The target is the sulfur reduction protein DsrE from Thermodesulfobacteriota.

Target sequence: MTLKVVLHVPDSTRYKVALNMGVNFLKTRQEGEKLEARLLVNAQGITILLEDFPPEIQNKMEEFLKLGGEIYFCENAMRAFNVPRERVPNQTRTVPAGIRALVEWQAEGWAYVRP

Starting binder sequence: NRLSPEETIRELLRQAREYARRRGRSPIEYSGIFGVKLFKAAQRDPELKRFANGLLAAARSPDDLRRRAARRFGLSDADAAAVAMMLLVWGKMQ

All structures here are computed, as is every judgment that an edit strengthens, weakens or preserves binding; nothing is measured.

Does a mutant with Tyr30Met, Val36Trp and Lys92Glu retain, exceed or fall short of the binding of the starting design, our first baseline? It is predicted to fall far short. On the baseline's helix 2, Tyr30 rests against the target's Pro84 and hydrogen-bonds to Glu86, while Val36 lies against Leu50 and Glu51. On helix 5, Lys92 leans on the target's Phe81 and hydrogen-bonds to the backbone of Ala80. Neither methionine nor glutamate can donate those bonds, but the mutant cannot be placed reliably, so the cause is uncertain.

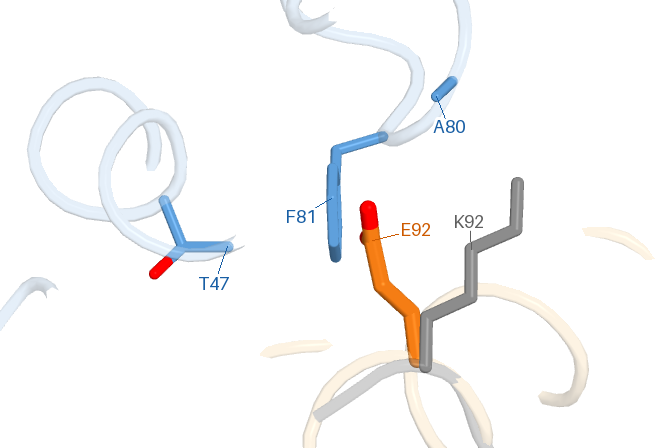
Lys92Glu is overlaid on the baseline's pose near the target's Thr47, Ala80 and Phe81, with the old side chain gray, the new one orange and target residues blue. Each close-up shows one of several predicted models, with close polar atoms joined by dashes; the text follows the consensus of the predictions, so the two can differ.

Would a mutant carrying Arg25Val, Tyr30Leu and Lys40Glu bind better or worse than the baseline? Much worse, the prediction says, and no dependable complex emerges. The binder's Arg25 sits in a loop without a lasting target contact, but Lys40 on helix 2 forms a salt bridge with the target's Glu51. Glutamate there would put like charges together, and leucine lacks Tyr30's hydroxyl. Either could matter.

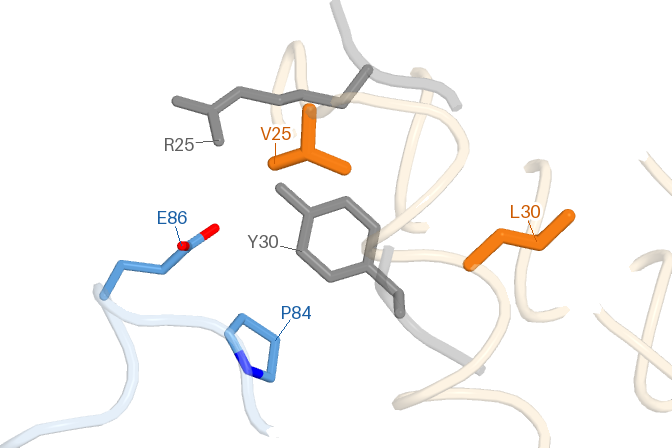
Tyr30Leu and Arg25Val are overlaid on the baseline's pose, with the target's Pro84 and Glu86.

Does Val89Leu hurt or help binding? It is predicted to hurt. On binder helix 5, valine and leucine both press against the target's Phe81, a natural partner for a hydrophobic side chain. The contacts do not explain the drop.

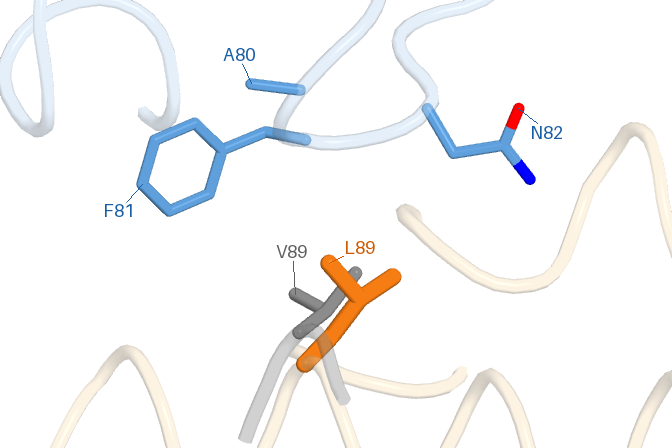
Val89Leu is shown with the target's Ala80, Phe81 and Asn82.

Which way does affinity move with Glu29Ser, Val36Leu and Met93Tyr? Downward, by computation. Each new residue keeps its predecessor's target neighbours: Ser29 grazes Asn82 and Pro84, Leu36 meets Leu50 and Glu51, and Tyr93 on helix 5 lies against Thr47 and Phe81. The binder's Arg25 gains a salt bridge to the target's Glu86, but Lys92 loses its hydrogen bond to Ala80. The bulkier side chains may shift the fit enough to cost that bond.

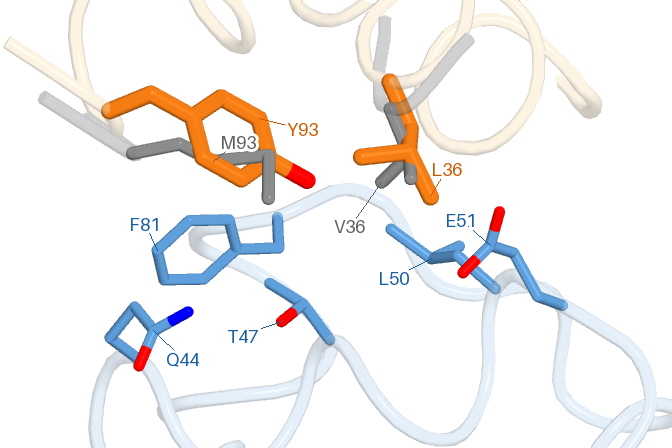
Met93Tyr and Val36Leu appear with the target's Gln44, Thr47, Leu50, Glu51 and Phe81.

What do Ile33Gln, Val89Ile and Lys92Phe do to complex formation? It is predicted to be strongly disfavoured, with no trustworthy pose. In the baseline, Ile33 on helix 2 sits against the target's Leu50, a greasy partner poorly suited to glutamine. Isoleucine at 89 is a modest change, while phenylalanine at 92 has no side-chain donor for the target's Ala80 backbone. Their effects cannot be separated.

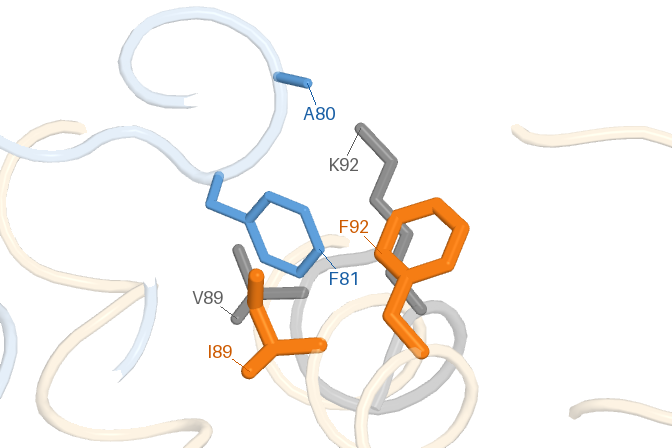
Lys92Phe and Val89Ile are shown with the target's Ala80 and Phe81.

With Val36His, Val89Leu and Trp90Tyr, does binding match, exceed or fall short of the baseline's? It is predicted to exceed it, and all three edits carry forward into a new baseline. His36 keeps the contacts with the target's Leu50 and Glu51, where a ring with polar nitrogens may suit a half-greasy, half-charged patch. Leu89 now reaches Asn82 as well as Phe81. Position 90 on helix 5 has no consistent target contact with either residue.

Meanwhile the binder's Ile33 moves from the target's Leu50 to Pro84, and the Lys40 salt bridge disappears. Since Val89Leu alone scores as a loss, the gain presumably depends on one or both of its companions.

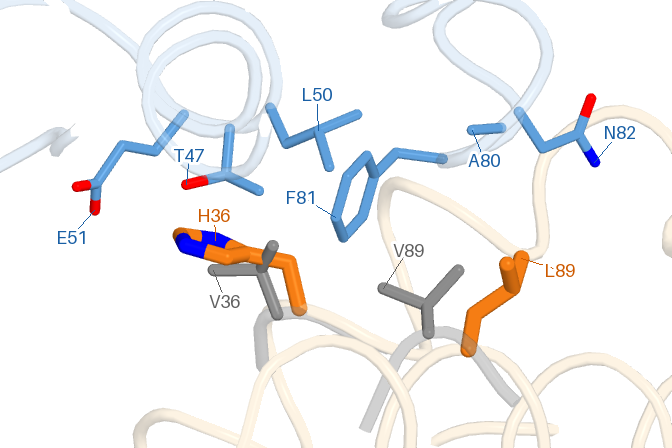
Val36His and Val89Leu appear with the target's Thr47, Leu50, Glu51, Ala80, Phe81 and Asn82.

Is predicted binding better or worse with Lys92Glu alone? Worse. Lysine lays its long carbon chain against the target's Phe81 and donates a hydrogen bond to the Ala80 backbone. Glutamate loses the bond and only brushes the ring. A shorter, negatively charged side chain is probably a poor match for a backbone carbonyl beside an aromatic surface.

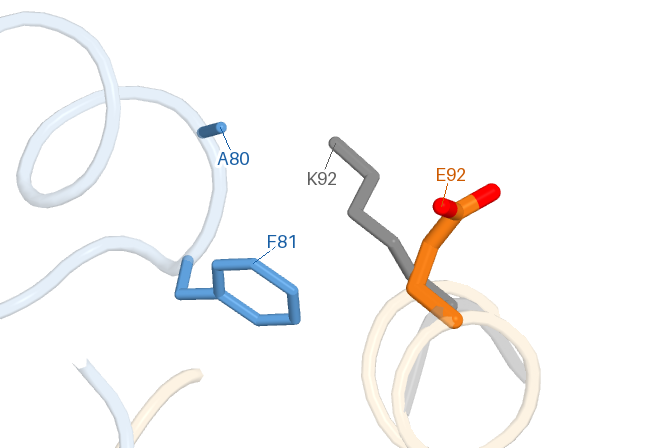
Lys92Glu is shown beside the target's Ala80 and Phe81.

Do Glu29Asp, Gly32Pro and Met93Gln together hurt or help? They hurt predicted binding badly, leaving the mutant's position on the target unresolved. In the baseline, Glu29 makes only glancing contacts, and Gly32 skims the target's Leu50, Phe81 and Asn82. Proline at 32 could disrupt helix 2, and glutamine would put a polar amide where Met93 meets the target's Thr47 and Phe81.

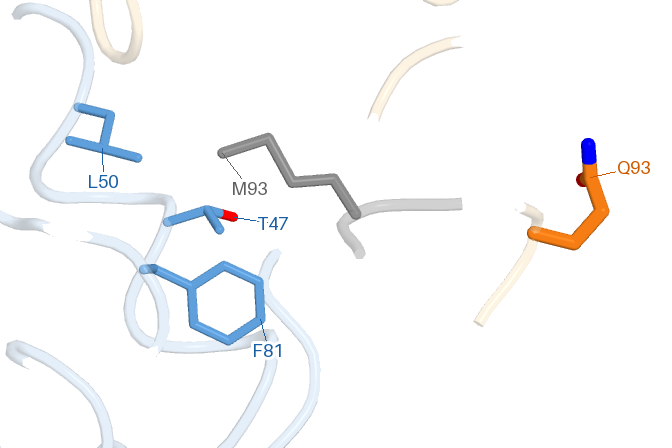
Met93Gln is overlaid on the baseline's pose near the target's Thr47, Leu50 and Phe81.

In which direction does Ile28Asn move affinity? Essentially nowhere, according to the model, so the baseline keeps isoleucine. Ile28 on helix 2 hardly reaches the target's Asn82, whereas Asn28 makes a backbone hydrogen bond with it. Isoleucine made such a bond in the starting design, which suggests it depends more on how the helix sits than on the side chain.

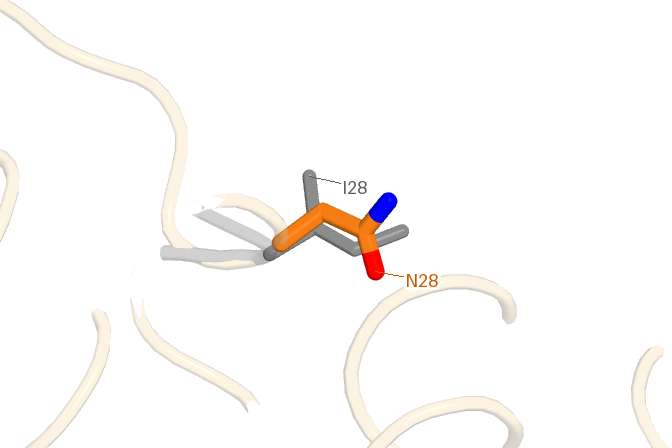
Ile28Asn is shown, with no target residue near enough to draw.

How does complex formation respond to His36Trp, Leu89Tyr and Lys92Tyr? It is predicted to be disfavoured. Trp36 adds contact with the target's Thr47 and a hydrogen bond to Glu51, Tyr89 stays against Phe81 and Asn82, and Tyr92 lies on Ala80 and Phe81 without lysine's hydrogen bond. The binder's Arg23 and Lys40 gain salt bridges to Glu86 and Glu51, but its Ser31 loses a hydrogen bond to Asn82 and its Met93 leaves Thr47. The large rings may buy new contacts at the expense of more useful ones.

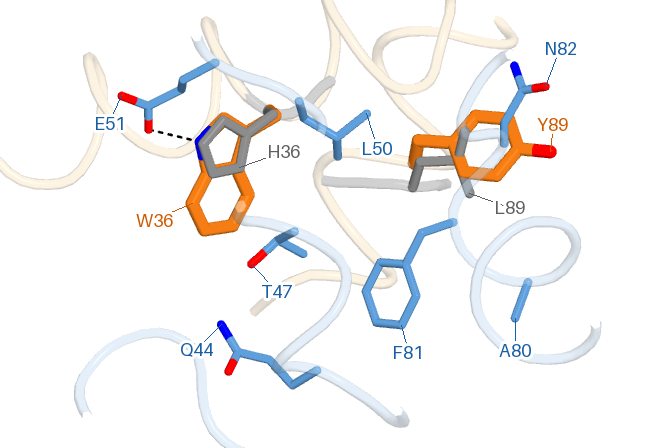
His36Trp and Leu89Tyr appear with the target's Thr47, Leu50, Glu51, Phe81 and Asn82.

Does the mutant with Glu29Leu, Lys92Gln and Met93Phe keep, surpass or fall below the baseline's binding? It falls far below in the prediction. Leu29 remains at the fringe. Gln92 preserves the hydrogen bond to the target's Ala80 but no longer rests on Phe81, while Phe93 adds Leu50 to methionine's partners and the binder's Arg23 pairs with Glu86. Lost packing at 92 or a rigid ring at 93 may contribute, though the contacts hardly account for so large a drop.

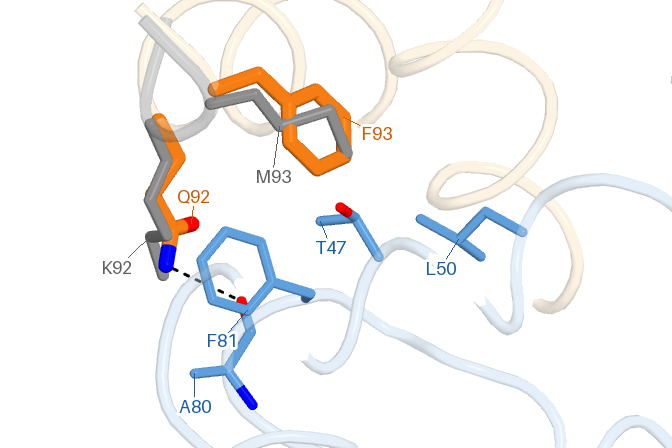
Met93Phe and Lys92Gln are shown with the target's Thr47, Leu50, Ala80 and Phe81.

Would Ile28Tyr, Gly32Tyr and Lys92Trp make a better or a worse binder? A far worse one is predicted, with no credible docked arrangement. Gly32 already comes near the target's Leu50, Phe81 and Asn82 without a side chain, so tyrosine may not fit. The mutant also adds bulk at the peripheral position 28 and gives up Lys92, so crowding at 32 is only one candidate.

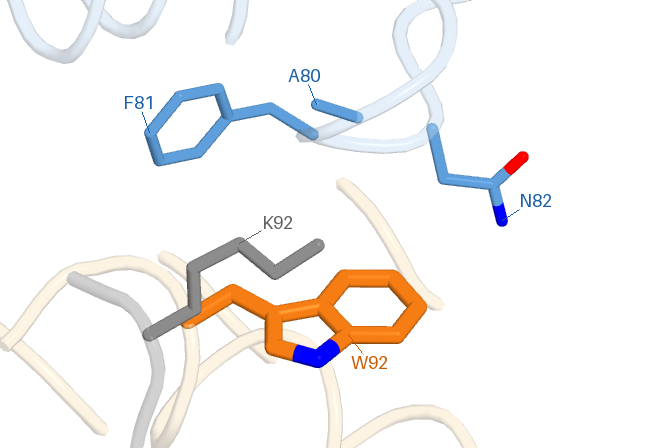
Lys92Trp appears with the target's Ala80, Phe81 and Asn82.

Is binding hurt or helped by Glu29Leu, Ile33His and His36Ser? It is severely hurt in the calculation, which settles on no reliable complex. All three edits lie on helix 2. Histidine makes position 33 more polar where isoleucine meets the target's Pro84, and serine is probably too short to cover Leu50 and Glu51 as His36 does.

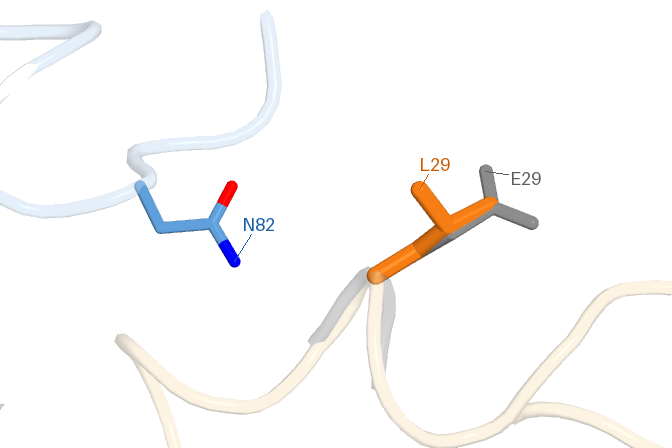
Glu29Leu is overlaid on the baseline's pose beside the target's Asn82.

Where does affinity go with Tyr30Asp, His36Lys and Lys92Arg? Predicted affinity goes sharply down, and the binding geometry is uncertain. Aspartate removes the ring that rests on the target's Pro84 and could bring negative charge near Glu86. Lysine at 36 might seem suited to the target's Glu51, and arginine preserves the charge at 92, but neither can be judged separately here.

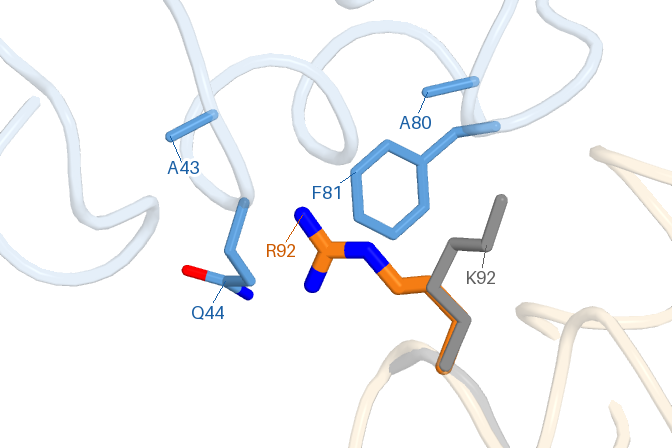
Lys92Arg is overlaid on the baseline's pose with the target's Ala43, Gln44, Ala80 and Phe81.

What is the effect of Ala82Leu on complex formation? It is predicted to be favoured, and this mutant becomes the baseline. Neither alanine nor leucine at the binder's position 82 holds a contact with the target, so the interface offers no direct explanation. Leucine may improve the binder's own packing and steady helix 5, which presents Leu89, Lys92 and Met93.

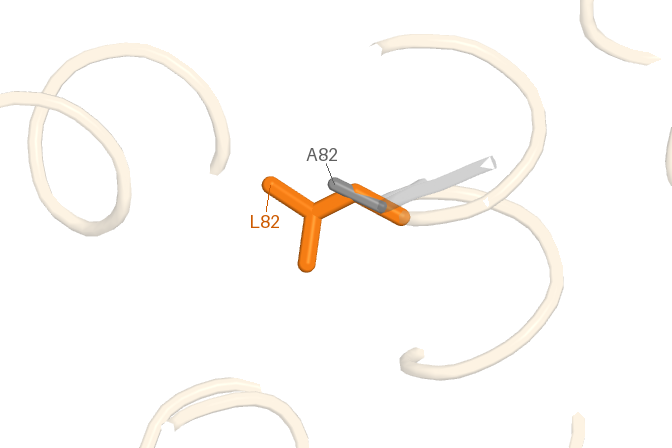
The binder's Ala82Leu is shown, with no target residue close enough to draw.

Does Met93Ala retain, exceed or fall short of the baseline's binding? It is expected to fall short. Methionine fits against the target's Thr47 and Phe81, while alanine only grazes Gln44 and Phe81. The binder's His36 gains a hydrogen bond and Lys40 a salt bridge, both to the target's Glu51, yet these apparently cannot replace the lost hydrophobic packing.

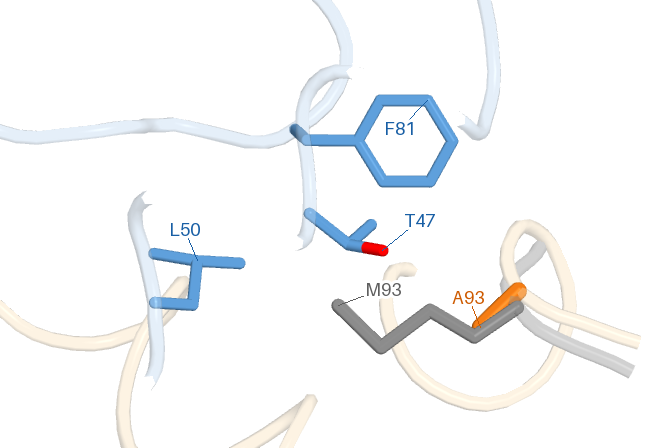
Met93Ala appears with the target's Thr47, Leu50 and Phe81.

Does the Ile33Thr mutant bind better or worse than the baseline? Far worse, as modelled. Ile33 nestles against the target's Pro84, whereas threonine makes only faint contact with Pro84 and Leu50. Both residues branch at the beta carbon, but threonine is smaller and carries a hydroxyl, so nonpolar bulk is probably what this spot needs.

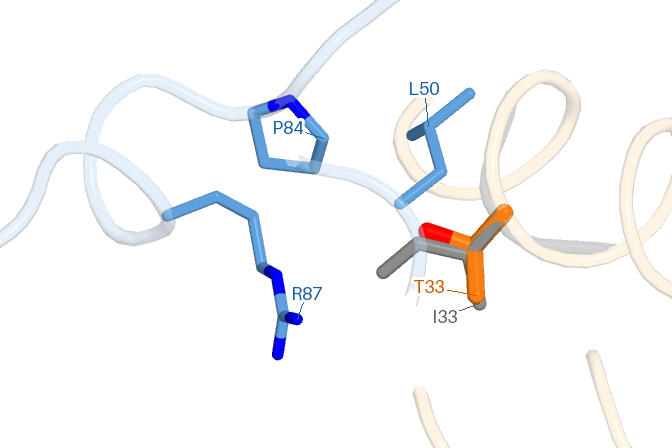
Ile33Thr is shown with the target's Leu50, Pro84 and Arg87.

Do Glu29Arg, Gly32Thr and Lys92Trp hurt or help? They are predicted to hurt greatly, and no convincing pose is found. Arginine reverses the charge at the interface's edge, threonine adds a branched side chain where Gly32 approaches the target's Leu50, Phe81 and Asn82, and tryptophan replaces Lys92's flexible chain and amino group. The loss cannot be assigned to any one edit.

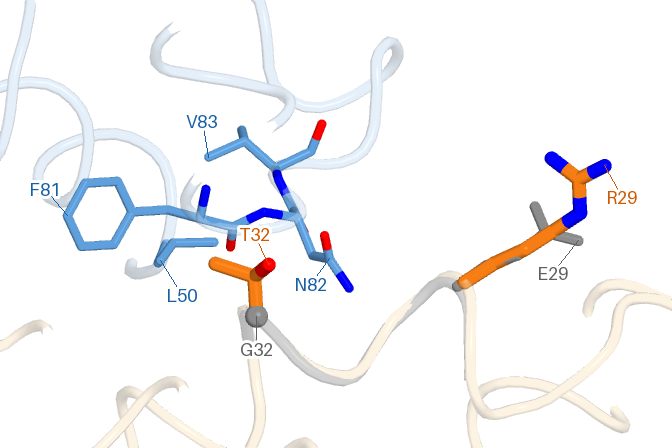
Gly32Thr and Glu29Arg are overlaid on the baseline's pose with the target's Leu50, Phe81, Asn82 and Val83.

The best design overall carries Val36His, Ala82Leu, Val89Leu and Trp90Tyr. It is predicted to bind far better than the starting design, with a confidently modelled interface.

Final binder sequence: NRLSPEETIRELLRQAREYARRRGRSPIEYSGIFGHKLFKAAQRDPELKRFANGLLAAARSPDDLRRRAARRFGLSDADAALVAMMLLLYGKMQ

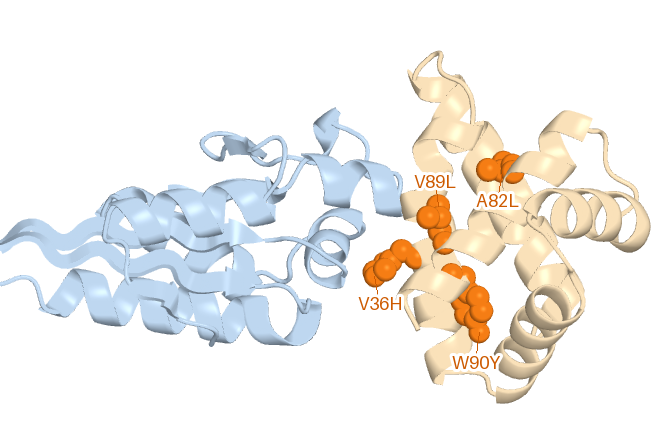
The whole final complex shows the target in pale blue and the binder in pale orange, with side chains that differ from the start as orange spheres.

The predictions favour a binder that surrounds the target's Phe81 from helix 5. Lys92 both packs there and hydrogen-bonds to the Ala80 backbone, and Met93 supplies a flexible hydrophobic chain that also reaches Thr47. Leu89 covers Phe81 and Asn82, though it is favoured only alongside His36 and Tyr90. Leucine at the binder's position 82 helps without a steady target contact.

On helix 2, they favour hydrophobic Ile33 against the target's Pro84, and Tyr30 with its ring on Pro84 and its hydroxyl available to Glu86. Ser31 hydrogen-bonds to the target's Asn82, and His36 spans Leu50 and Glu51. Position 28 tolerates asparagine.

The clearest things to avoid are a small polar residue at 33, glutamate at 92 and alanine at 93. Replacing Tyr30 or Gly32, or putting aromatic rings at 92 or 93, also fares poorly, though only in combination with other edits. Extra salt bridges to the target's Glu51 or Glu86 do not rescue the mutants that gain them, so the predictions favour preserving the close packing first.